# Fitting an antibody to a Roadblock/LAMTOR2 domain protein

A surface that mixes arginines with nonpolar side chains poses a double problem: a binder must offer polar partners to the charges while covering the hydrocarbon beside them. The target here, a Roadblock/LAMTOR2 domain-containing protein from Amycolatopsis, presented such a surface across its strands and loops. All structures were modeled, and every statement about binding is a prediction from those models, not a measurement.

Target sequence: MNPSPWRSVRIAPARTPGGQATHVVLGLVAMGGGHLVAIRVGDGEPAHLARQGALELLASVRQVIAEQDRLDGRGSDE

Starting antibody Fv: VH: QVQLVQSGAEVKKPGSSVKVSCKASGGSLSSYTTYVSWVRQAPGQGLEWMGGIFPSSGTTNYAQKFQGRVTITADESTSTAYMELSSLRSEDTAVYYCARSDSYRFPDVWGQGTTVTVSS VL: DIQMTQSPSSVSTSVGDRVTITCRASQDSGYPVAWYQQKPGKAPKLLIYDTDELESGVPSRFSGSGSGTDFTLTISTLQPEDFATYYCQQQKPGTITFGGGTKVDIK

Predicted complex (target, then binder):
């Protein structure tokens, strides 16, 4: 009865608000005859995303980065 | 193809330090998710992970056994990682490997190894 | 840190035999296991990642499986070039832990 391990694991280094090292982890988990995208910060509880939710997260991160660049004066389209 | 090329063999006295380099050739270590591990192997013994670094961010991880004795650094601009082990003892005699992971937690490219001999 | 207990530590076997090597993690991290082959004087070579995925160029006689704390590497029909030492590796973020190794020798 052990669930299958995560697959296709990706890790990005990150920091907590206090500046301590942590990680953002992405991967796949088996669920209901298919797979869900899993995301986890550090050793916290993972969140599972359906495919469309994962695609929207990707698009949203790109938008947030674009706004970050604007606010920090890095200018787009230059 | 990316290759990891390590510095040459070292003979050291107890109490000294050694610094081993690991240079990527045919590629770089600049990807944000690239991770470089250091793994040693004493004669006739198994593989022992010492720690690693994400070269782009400088984030490091150390095995508990080596905390306080090992320092791992990287120079992203030269695609080179370094491992320094201090307070050497005879039991530190080993081959020291560097290894790269890309987005995964499993090293898939290994350096040729650097033999460090600690003798009085 | 997670400990990986690998067994057996050695096995004497013949070409054509089926070889099974096991690794047990001290706790279930949910993360996969990789397997490596090492020949004397050489760096380890990745065989299997994500528990059951063959690395490019690795023969299909190698396979991996497992979940929870129990993982296996199987060589279905041992070949002469397969005499080597094999290591498992737990891939929990922040640490890398190897098993103690299994030496596969000719009988």
């Amino acid at each position: 009865m052990n669930p299958s391990p995560w697959r296709s694991v990706r890790i990005a280094p990150a920091r907590t608000p206090g500046g301590q090292a942590t990680h953002v982890v992405l991967g796949l988990v088996a669920m209901g005859g298919g797979h869900l995208v899993a995301i986890r910060v550090g050793d916290g509880e993972p969140a599972h995303l359906a495919r469309q939710g994962a695609l929207e997260l990707l698009a949203s991160v790109r938008q947030v980065i674009a706004e970050q660049d604007r606010l920090d004066g890095r200018g787009s389209d230059e | 193809q990316v290759q990891l090329v390590q510095s040459g063999a070292e003979v050291k006295k107890p109490g000294s330090s050694v610094k081993v380099s690991c240079k990527a050739s045919g590629g770089s270590l600049s990807s944000y998710t690239t991770y470089v591990s250091w793994v040693r192997q004493a004669p006739g013994q198994g593989l022992e992970w010492m720690g690693g670094i994400f070269p782009s961010s400088g984030t490091t991880n150390y095995a508990q056994k080596f905390q306080g004795r090992v320092t791992i650094t990287a120079d992203e601009s030269t695609s080179t990682a370094y491992m320094e082990l201090s307070s050497l003892r005879s039991e530190d005699t080993a081959v020291y490997y560097c290894a790269r992971s890309d987005s995964y937690r499993f090293p898939d490219v290994w350096g040729q190894g650097t033999t460090v001999t600690v003798s009085s | 840190d997670i400990q990986m207990t690998q067994s057996p530590s050695s096995v004497s076997t013949s070409v054509g035999d089926r070889v099974t090597i096991t690794c047990r993690a001290s706790q279930d991290s949910g993360y996969p296991v990789a397997w490596y082959q090492q020949k004397p004087g050489k760096a380890p070579k990745l065989l299997i990642y994500d528990t059951d995925e063959l690395e490019s160029g690795v023969p299909s006689r190698f396979s991996g499986s497992g979940s929870g704390t129990d993982f296996t590497l199987t060589i279905s029909t041992l070949q002469p070039e397969d005499f080597a030492t094999y290591y498992c590796q737990q891939q929990k973020p922040g640490t890398i832990t190897f098993g103690g190794g299994t030496k596969v020798d000719i009988k």

Antibody residues are marked HC (heavy chain) or LC (light chain) and numbered sequentially along each chain; unmarked residues belong to the target. Each variant was made from the best design so far, called the parent.

## Glutamine in place of HC Tyr104

With glutamine in place of HC Tyr104, in CDR-H3, the design ranked worse. The tyrosine had rested against target Ser8 and Arg10, whereas glutamine lay against Ile11. HC Asp102 gained a salt bridge to Arg10 and HC Arg105 gained packing, but CDR-H1 lost its contacts with Ala12 and Pro13. The gains apparently did not repay the losses.

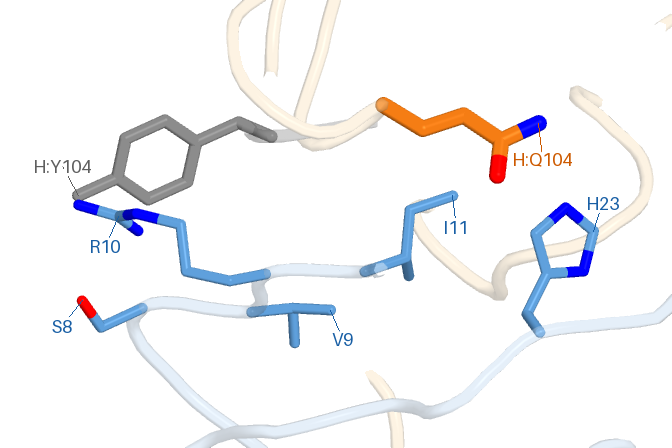
Glutamine (orange) in place of HC Tyr104 (gray), with target residues including Ser8, Arg10 and Ile11 (blue). Here and below, any dashes link polar atoms that lie close in one sampled model; the description keeps to bonds found in a majority of the models.

## Threonine in place of HC Ser103, lysine in place of HC Arg105

These conservative CDR-H3 substitutions together left the ranking about the same. Threonine packed against target Arg10, which serine had only grazed, while lysine gave up the arginine's contact with Ile11. The effects may have canceled, and neither substitution was kept.

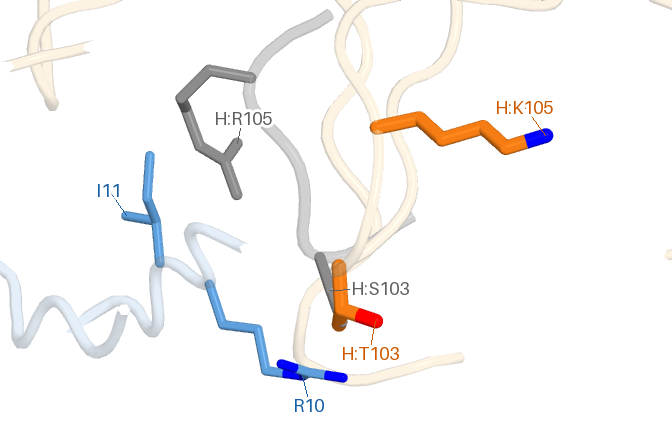
Threonine at HC 103 and lysine at HC 105, with target Arg10 and Ile11.

## Glutamate in place of LC Gly30

The variant with glutamate at this CDR-L1 position was predicted to bind more tightly and became the parent. It preserved glycine's backbone hydrogen bond to target Trp6 and added a salt bridge to Arg40. Pairing a carboxylate with the positive guanidinium group probably outweighed the loss of contact between HC Thr33 and Ala12.

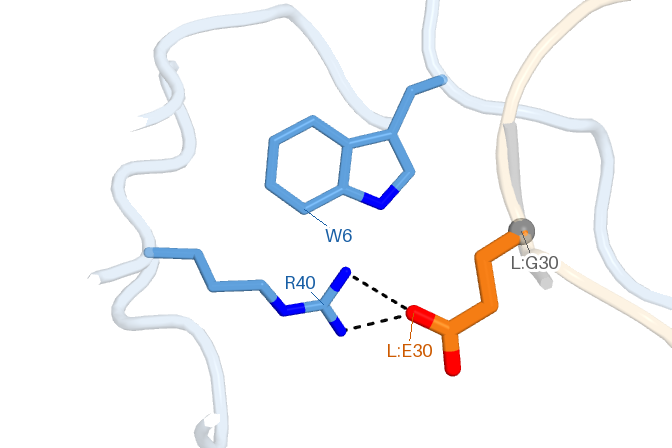
Glutamate in place of LC Gly30, with target Trp6 and Arg40.

## Proline in place of LC Asp52

Proline at LC 52, in CDR-L2, was expected to hurt and was discarded. Aspartate had formed a salt bridge with target Arg7; the uncharged proline made no lasting target contact. The lost charge pair was the likeliest cause.

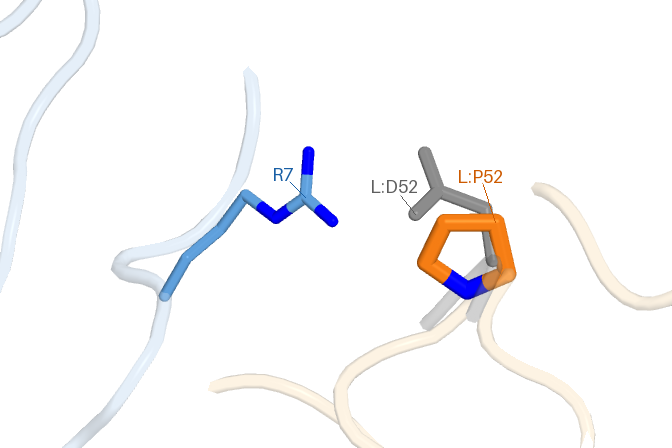
Proline in place of LC Asp52, with target Arg7.

## Aspartate in place of LC Glu53

Shortening this CDR-L2 glutamate to aspartate made little predicted difference, and the parent stayed. Either acid formed a salt bridge with target Arg7, suggesting that the pairing tolerated a side chain one methylene shorter.

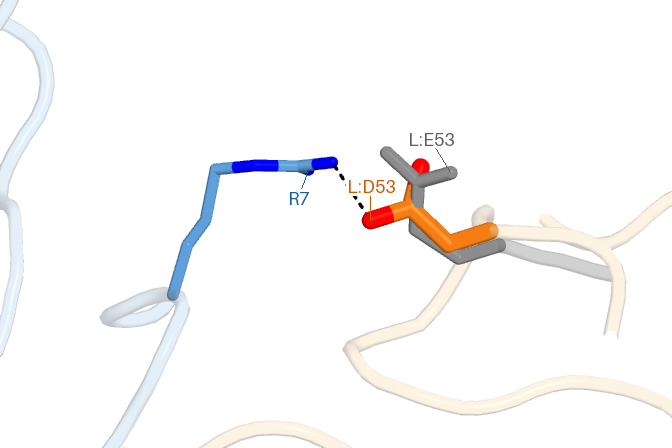
Aspartate in place of LC Glu53, with target Arg7.

## Aspartate in place of HC Tyr32

A variant carrying aspartate at HC 32, in CDR-H1, ranked about level with the parent and was not adopted. Tyrosine had leaned on target Pro13 and hydrogen-bonded to its backbone, while aspartate found no steady partner. The contacts did not explain why this loss cost so little.

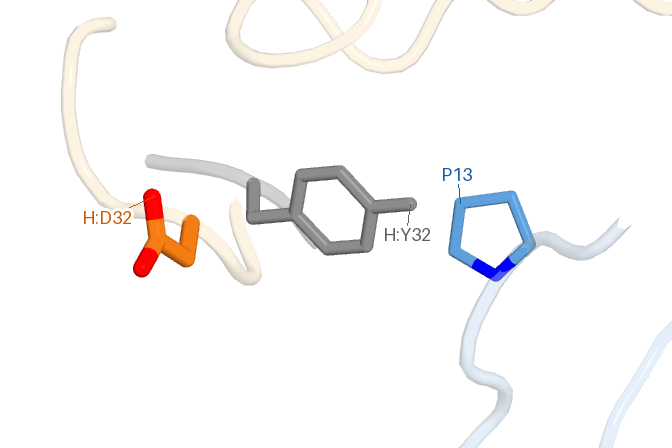
Aspartate in place of HC Tyr32, with target Pro13.

## Tyrosine in place of HC Arg105, threonine in place of LC Lys92

Made together, these substitutions in CDR-H3 and CDR-L3 ranked better, and both passed into the parent. HC Arg105 had by now no persistent target contact, and its replacement only brushed Val9. At LC 92, a glancing contact with Asp43 gave way to one with Ile11. HC Tyr32 also lost its packing against Pro13.

These contacts did not account for the gain. Removing positive charges near an arginine-rich site may have helped, but neither substitution could be credited alone.

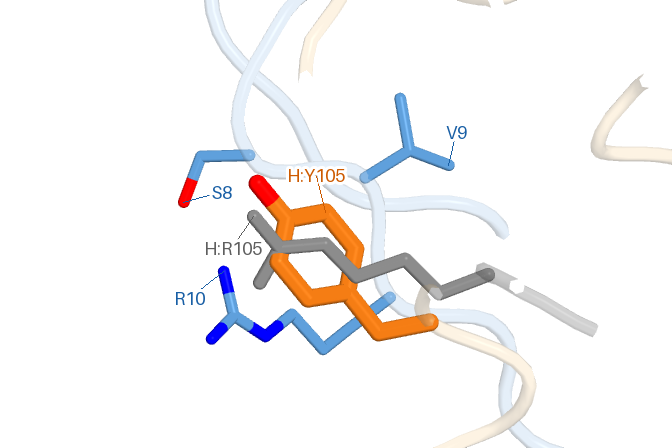
Tyrosine in place of HC Arg105, with target Ser8, Val9 and Arg10.

## Asparagine in place of HC Tyr104, glycine in place of LC Glu30

This double variant was predicted to bind more weakly and was set aside. HC Tyr104 had lain against target Ile11 in the current parent, whereas asparagine met Arg10. Glycine kept the backbone bond to Trp6 but surrendered the Arg40 salt bridge, and LC Pro32 lost contact with Trp6. Undoing the earlier gain probably contributed, although asparagine's share could not be separated.

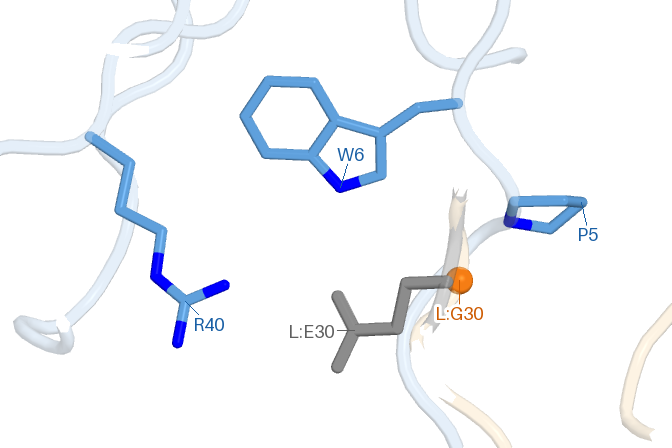
Glycine in place of LC Glu30, with target Pro5, Trp6 and Arg40.

## Alanine in place of LC Pro93

Alanine at LC 93, in CDR-L3, ranked worse, so proline stayed. The proline ring had spanned Ile11, His23 and Val25 on the target's strands. Alanine reached only His23, and LC Tyr31 lost contact with Trp6. The smaller side chain presumably covered too little of this largely nonpolar patch.

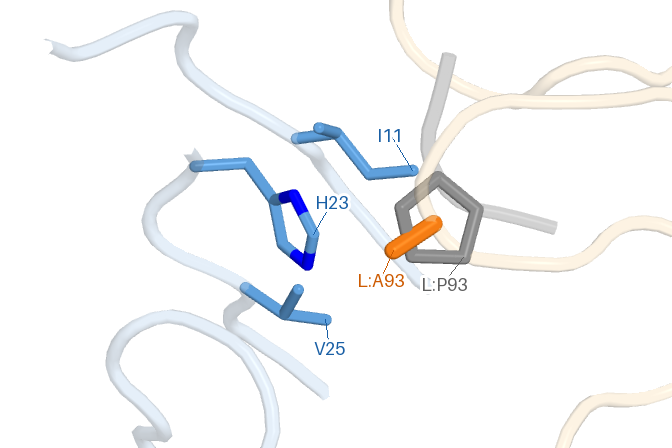
Alanine in place of LC Pro93, with target Ile11, His23 and Val25.

## Isoleucine in place of HC Phe54, phenylalanine in place of HC Tyr104

Predicted binding was essentially unchanged by this pair, which was not carried forward. Isoleucine, in CDR-H2, maintained the packing against target Pro13, and phenylalanine maintained that against Ile11. Nonpolar bulk seemed sufficient for both contacts, at least in combination, with no evident need for the tyrosine hydroxyl.

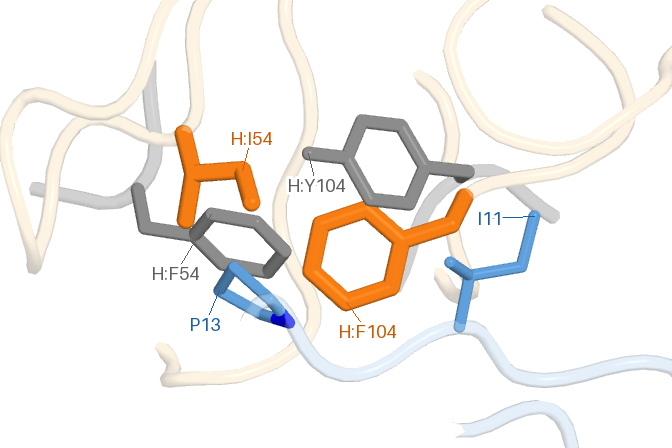
Isoleucine at HC 54 and phenylalanine at HC 104, with target Ile11 and Pro13.

## Isoleucine in place of LC Pro93

Placing isoleucine at LC 93 was expected to hurt, and the parent was retained. Although larger than proline, it touched target Ile11 and His23 without reaching Val25. Shape or backbone geometry therefore appeared to matter here beyond hydrophobicity.

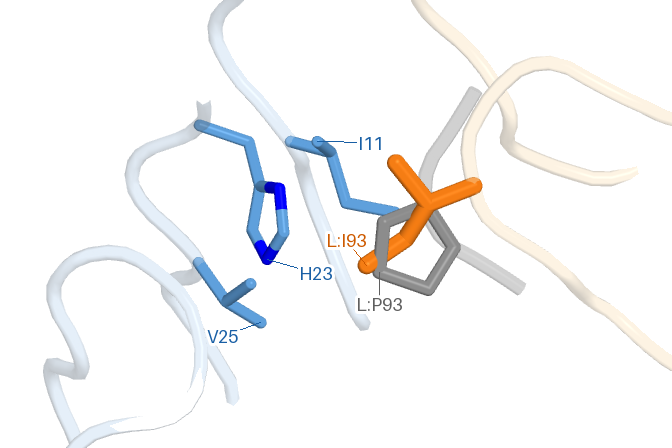
Isoleucine in place of LC Pro93, with target Ile11, His23 and Val25.

## Isoleucine in place of LC Glu30

With isoleucine at LC 30, the antibody was predicted to bind more weakly, so glutamate remained. The backbone bond to target Trp6 survived, and the new side chain lay against Trp6 and Arg40, but it could form no salt bridge. LC Tyr31 traded Trp6 for Ile11, LC Pro32 lost Trp6, and HC Phe54 lost Pro13. Touching Arg40 seemed a poor substitute for pairing with its charge.

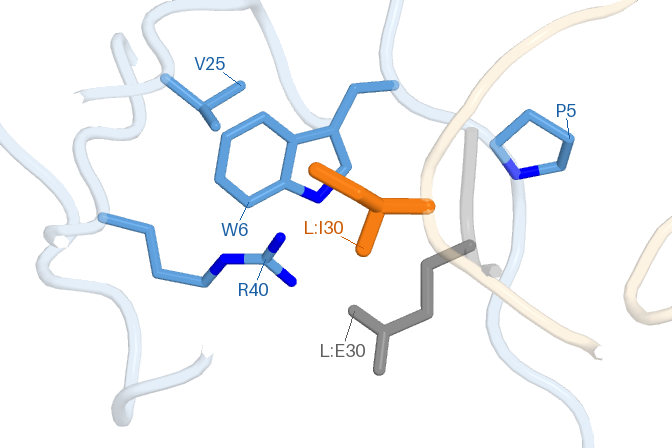
Isoleucine in place of LC Glu30, with target Pro5, Trp6, Val25 and Arg40.

## Glycine in place of HC Asp102, histidine in place of LC Asp50

Replacing both aspartates gave a variant that ranked far worse and was dropped. In the parent, LC Asp50 of CDR-L2 had packed against target Arg7 and hydrogen-bonded to the Ser8 backbone, while HC Asp102 of CDR-H3 lightly touched Arg10. The variant could not be placed reliably on the target, so its contacts were unknown. Losing acids beside arginines was a plausible cause, but either substitution might have dominated.

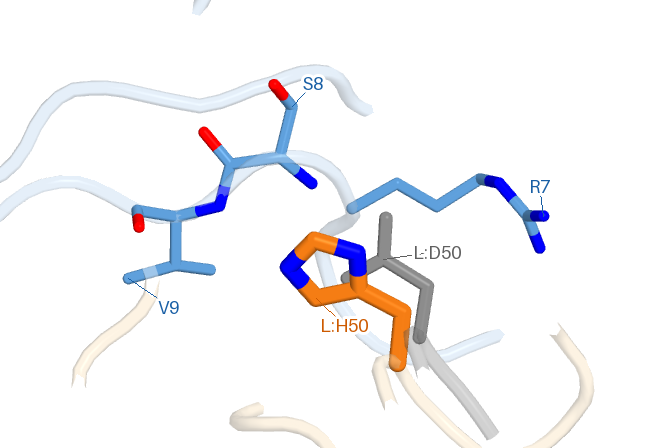
Histidine in place of LC Asp50, with target Arg7, Ser8 and Val9.

## Serine in place of LC Pro93

Serine at LC 93 ranked worse and was not kept. It stayed against target His23 and added hydrogen bonds, to His23 through the backbone and also to Asp43. However, proline's packing with Ile11 and Val25 disappeared, as did that of LC Tyr31 with Val9. Hydrogen bonds must compete with water, and these apparently could not offset the lost nonpolar contact.

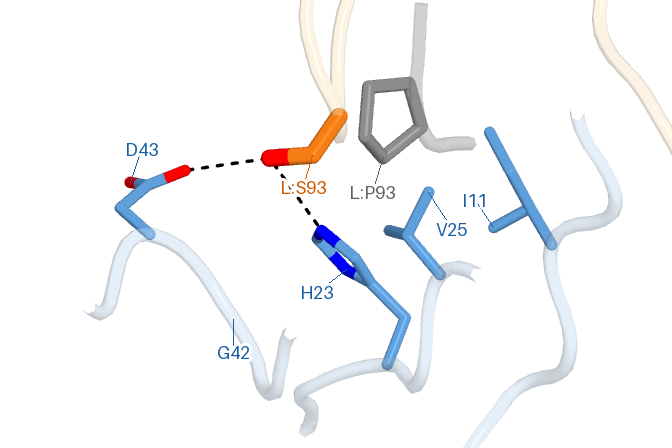
Serine in place of LC Pro93, with target Ile11, His23, Val25 and Asp43.

## Glycine in place of LC Pro93

Weaker binding was predicted for glycine at LC 93, leaving the parent unchanged. Lacking a side chain, glycine merely skimmed target Ile11 and His23 and missed Val25. It may also have loosened a loop that proline had restrained.

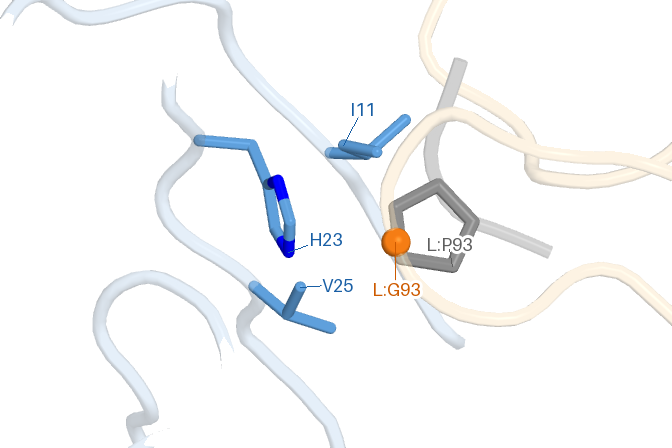
Glycine in place of LC Pro93, with target Ile11, His23 and Val25.

## Proline in place of LC Glu30

Introducing proline at LC 30 was expected to hurt, and the substitution was rejected. Proline retained the backbone bond to target Trp6 and packed against that residue, but the Arg40 salt bridge vanished. LC Tyr31 lost Trp6 and Val25, and LC Pro32 lost Trp6, although LC Gln91 gained Ile11. As with glycine and isoleucine, the missing charge and disturbed neighboring packing offered a likely explanation.

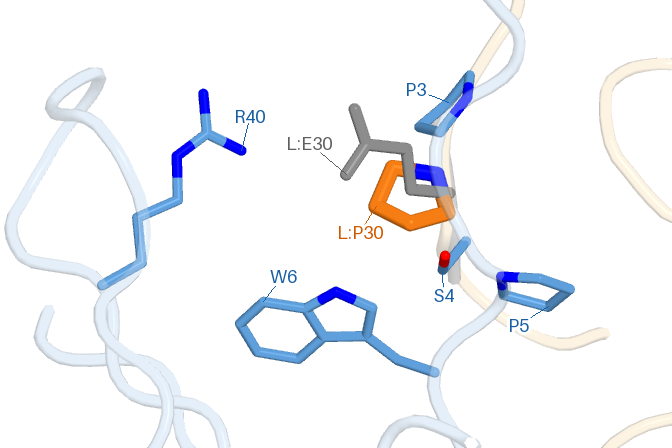
Proline in place of LC Glu30, with target residues including Pro5, Trp6 and Arg40.

## Proline in place of LC Gly94

Proline at LC 94, in CDR-L3, ranked better and was carried forward. Glycine had made no consistent target contact, whereas the new ring settled against His23. LC Pro93 relinquished His23 while keeping Ile11 and Val25, and HC Phe54 gained contact with Ile11. The adjacent prolines thus shared the patch, and may also have stiffened the loop.

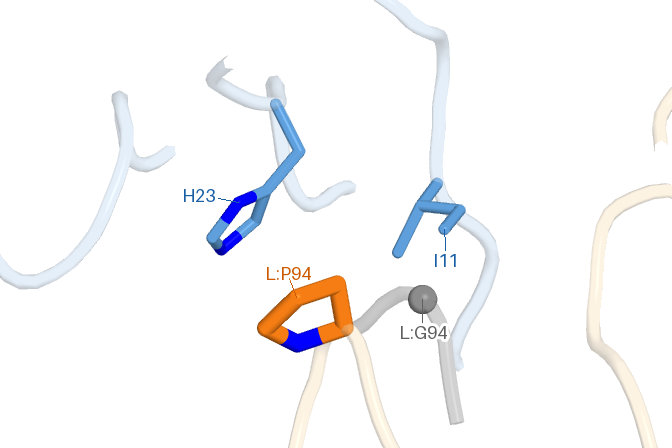
Proline in place of LC Gly94, with target Ile11 and His23.

## The combined substitutions

This last variant was the best overall, ranking far better than the starting antibody, and its interface was modeled with confidence. It carried glutamate in place of LC Gly30, threonine in place of LC Lys92, proline in place of LC Gly94 and tyrosine in place of HC Arg105.

Final sequence: VH: QVQLVQSGAEVKKPGSSVKVSCKASGGSLSSYTTYVSWVRQAPGQGLEWMGGIFPSSGTTNYAQKFQGRVTITADESTSTAYMELSSLRSEDTAVYYCARSDSYYFPDVWGQGTTVTVSS VL: DIQMTQSPSSVSTSVGDRVTITCRASQDSEYPVAWYQQKPGKAPKLLIYDTDELESGVPSRFSGSGSGTDFTLTISTLQPEDFATYYCQQQTPPTITFGGGTKVDIK

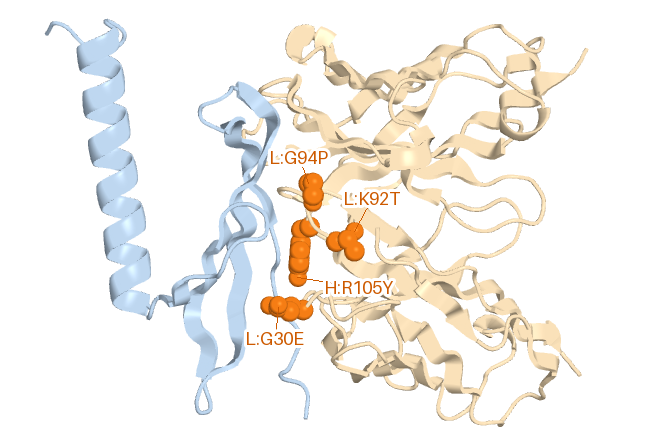
The final complex, with the target pale blue, the antibody pale orange and the side chains changed from the start as orange spheres.

## What the predictions favored

The predictions favored acids facing the target's arginines. The clearest case was LC Glu30 opposite Arg40. LC Asp52 and either acid at LC 53 paired with Arg7, LC Asp50 bonded to the Ser8 backbone, and HC Asp102 paired with Arg10 in the final model.

They also favored closely fitted rings over the nonpolar surface: LC Pro93 on Ile11 and Val25, LC Pro94 on His23, and an aromatic residue at HC 104 beside Ile11. LC Tyr31 covered Trp6, Val9 and Val25, although it was never varied. HC 32 tolerated aspartate, and HC 54 appeared to accept another bulky hydrophobic residue.

The changes to avoid, by these predictions, were removing the acids near the arginines, putting a polar amide at HC 104, and replacing LC Pro93, even with a residue offering more bulk or new hydrogen bonds.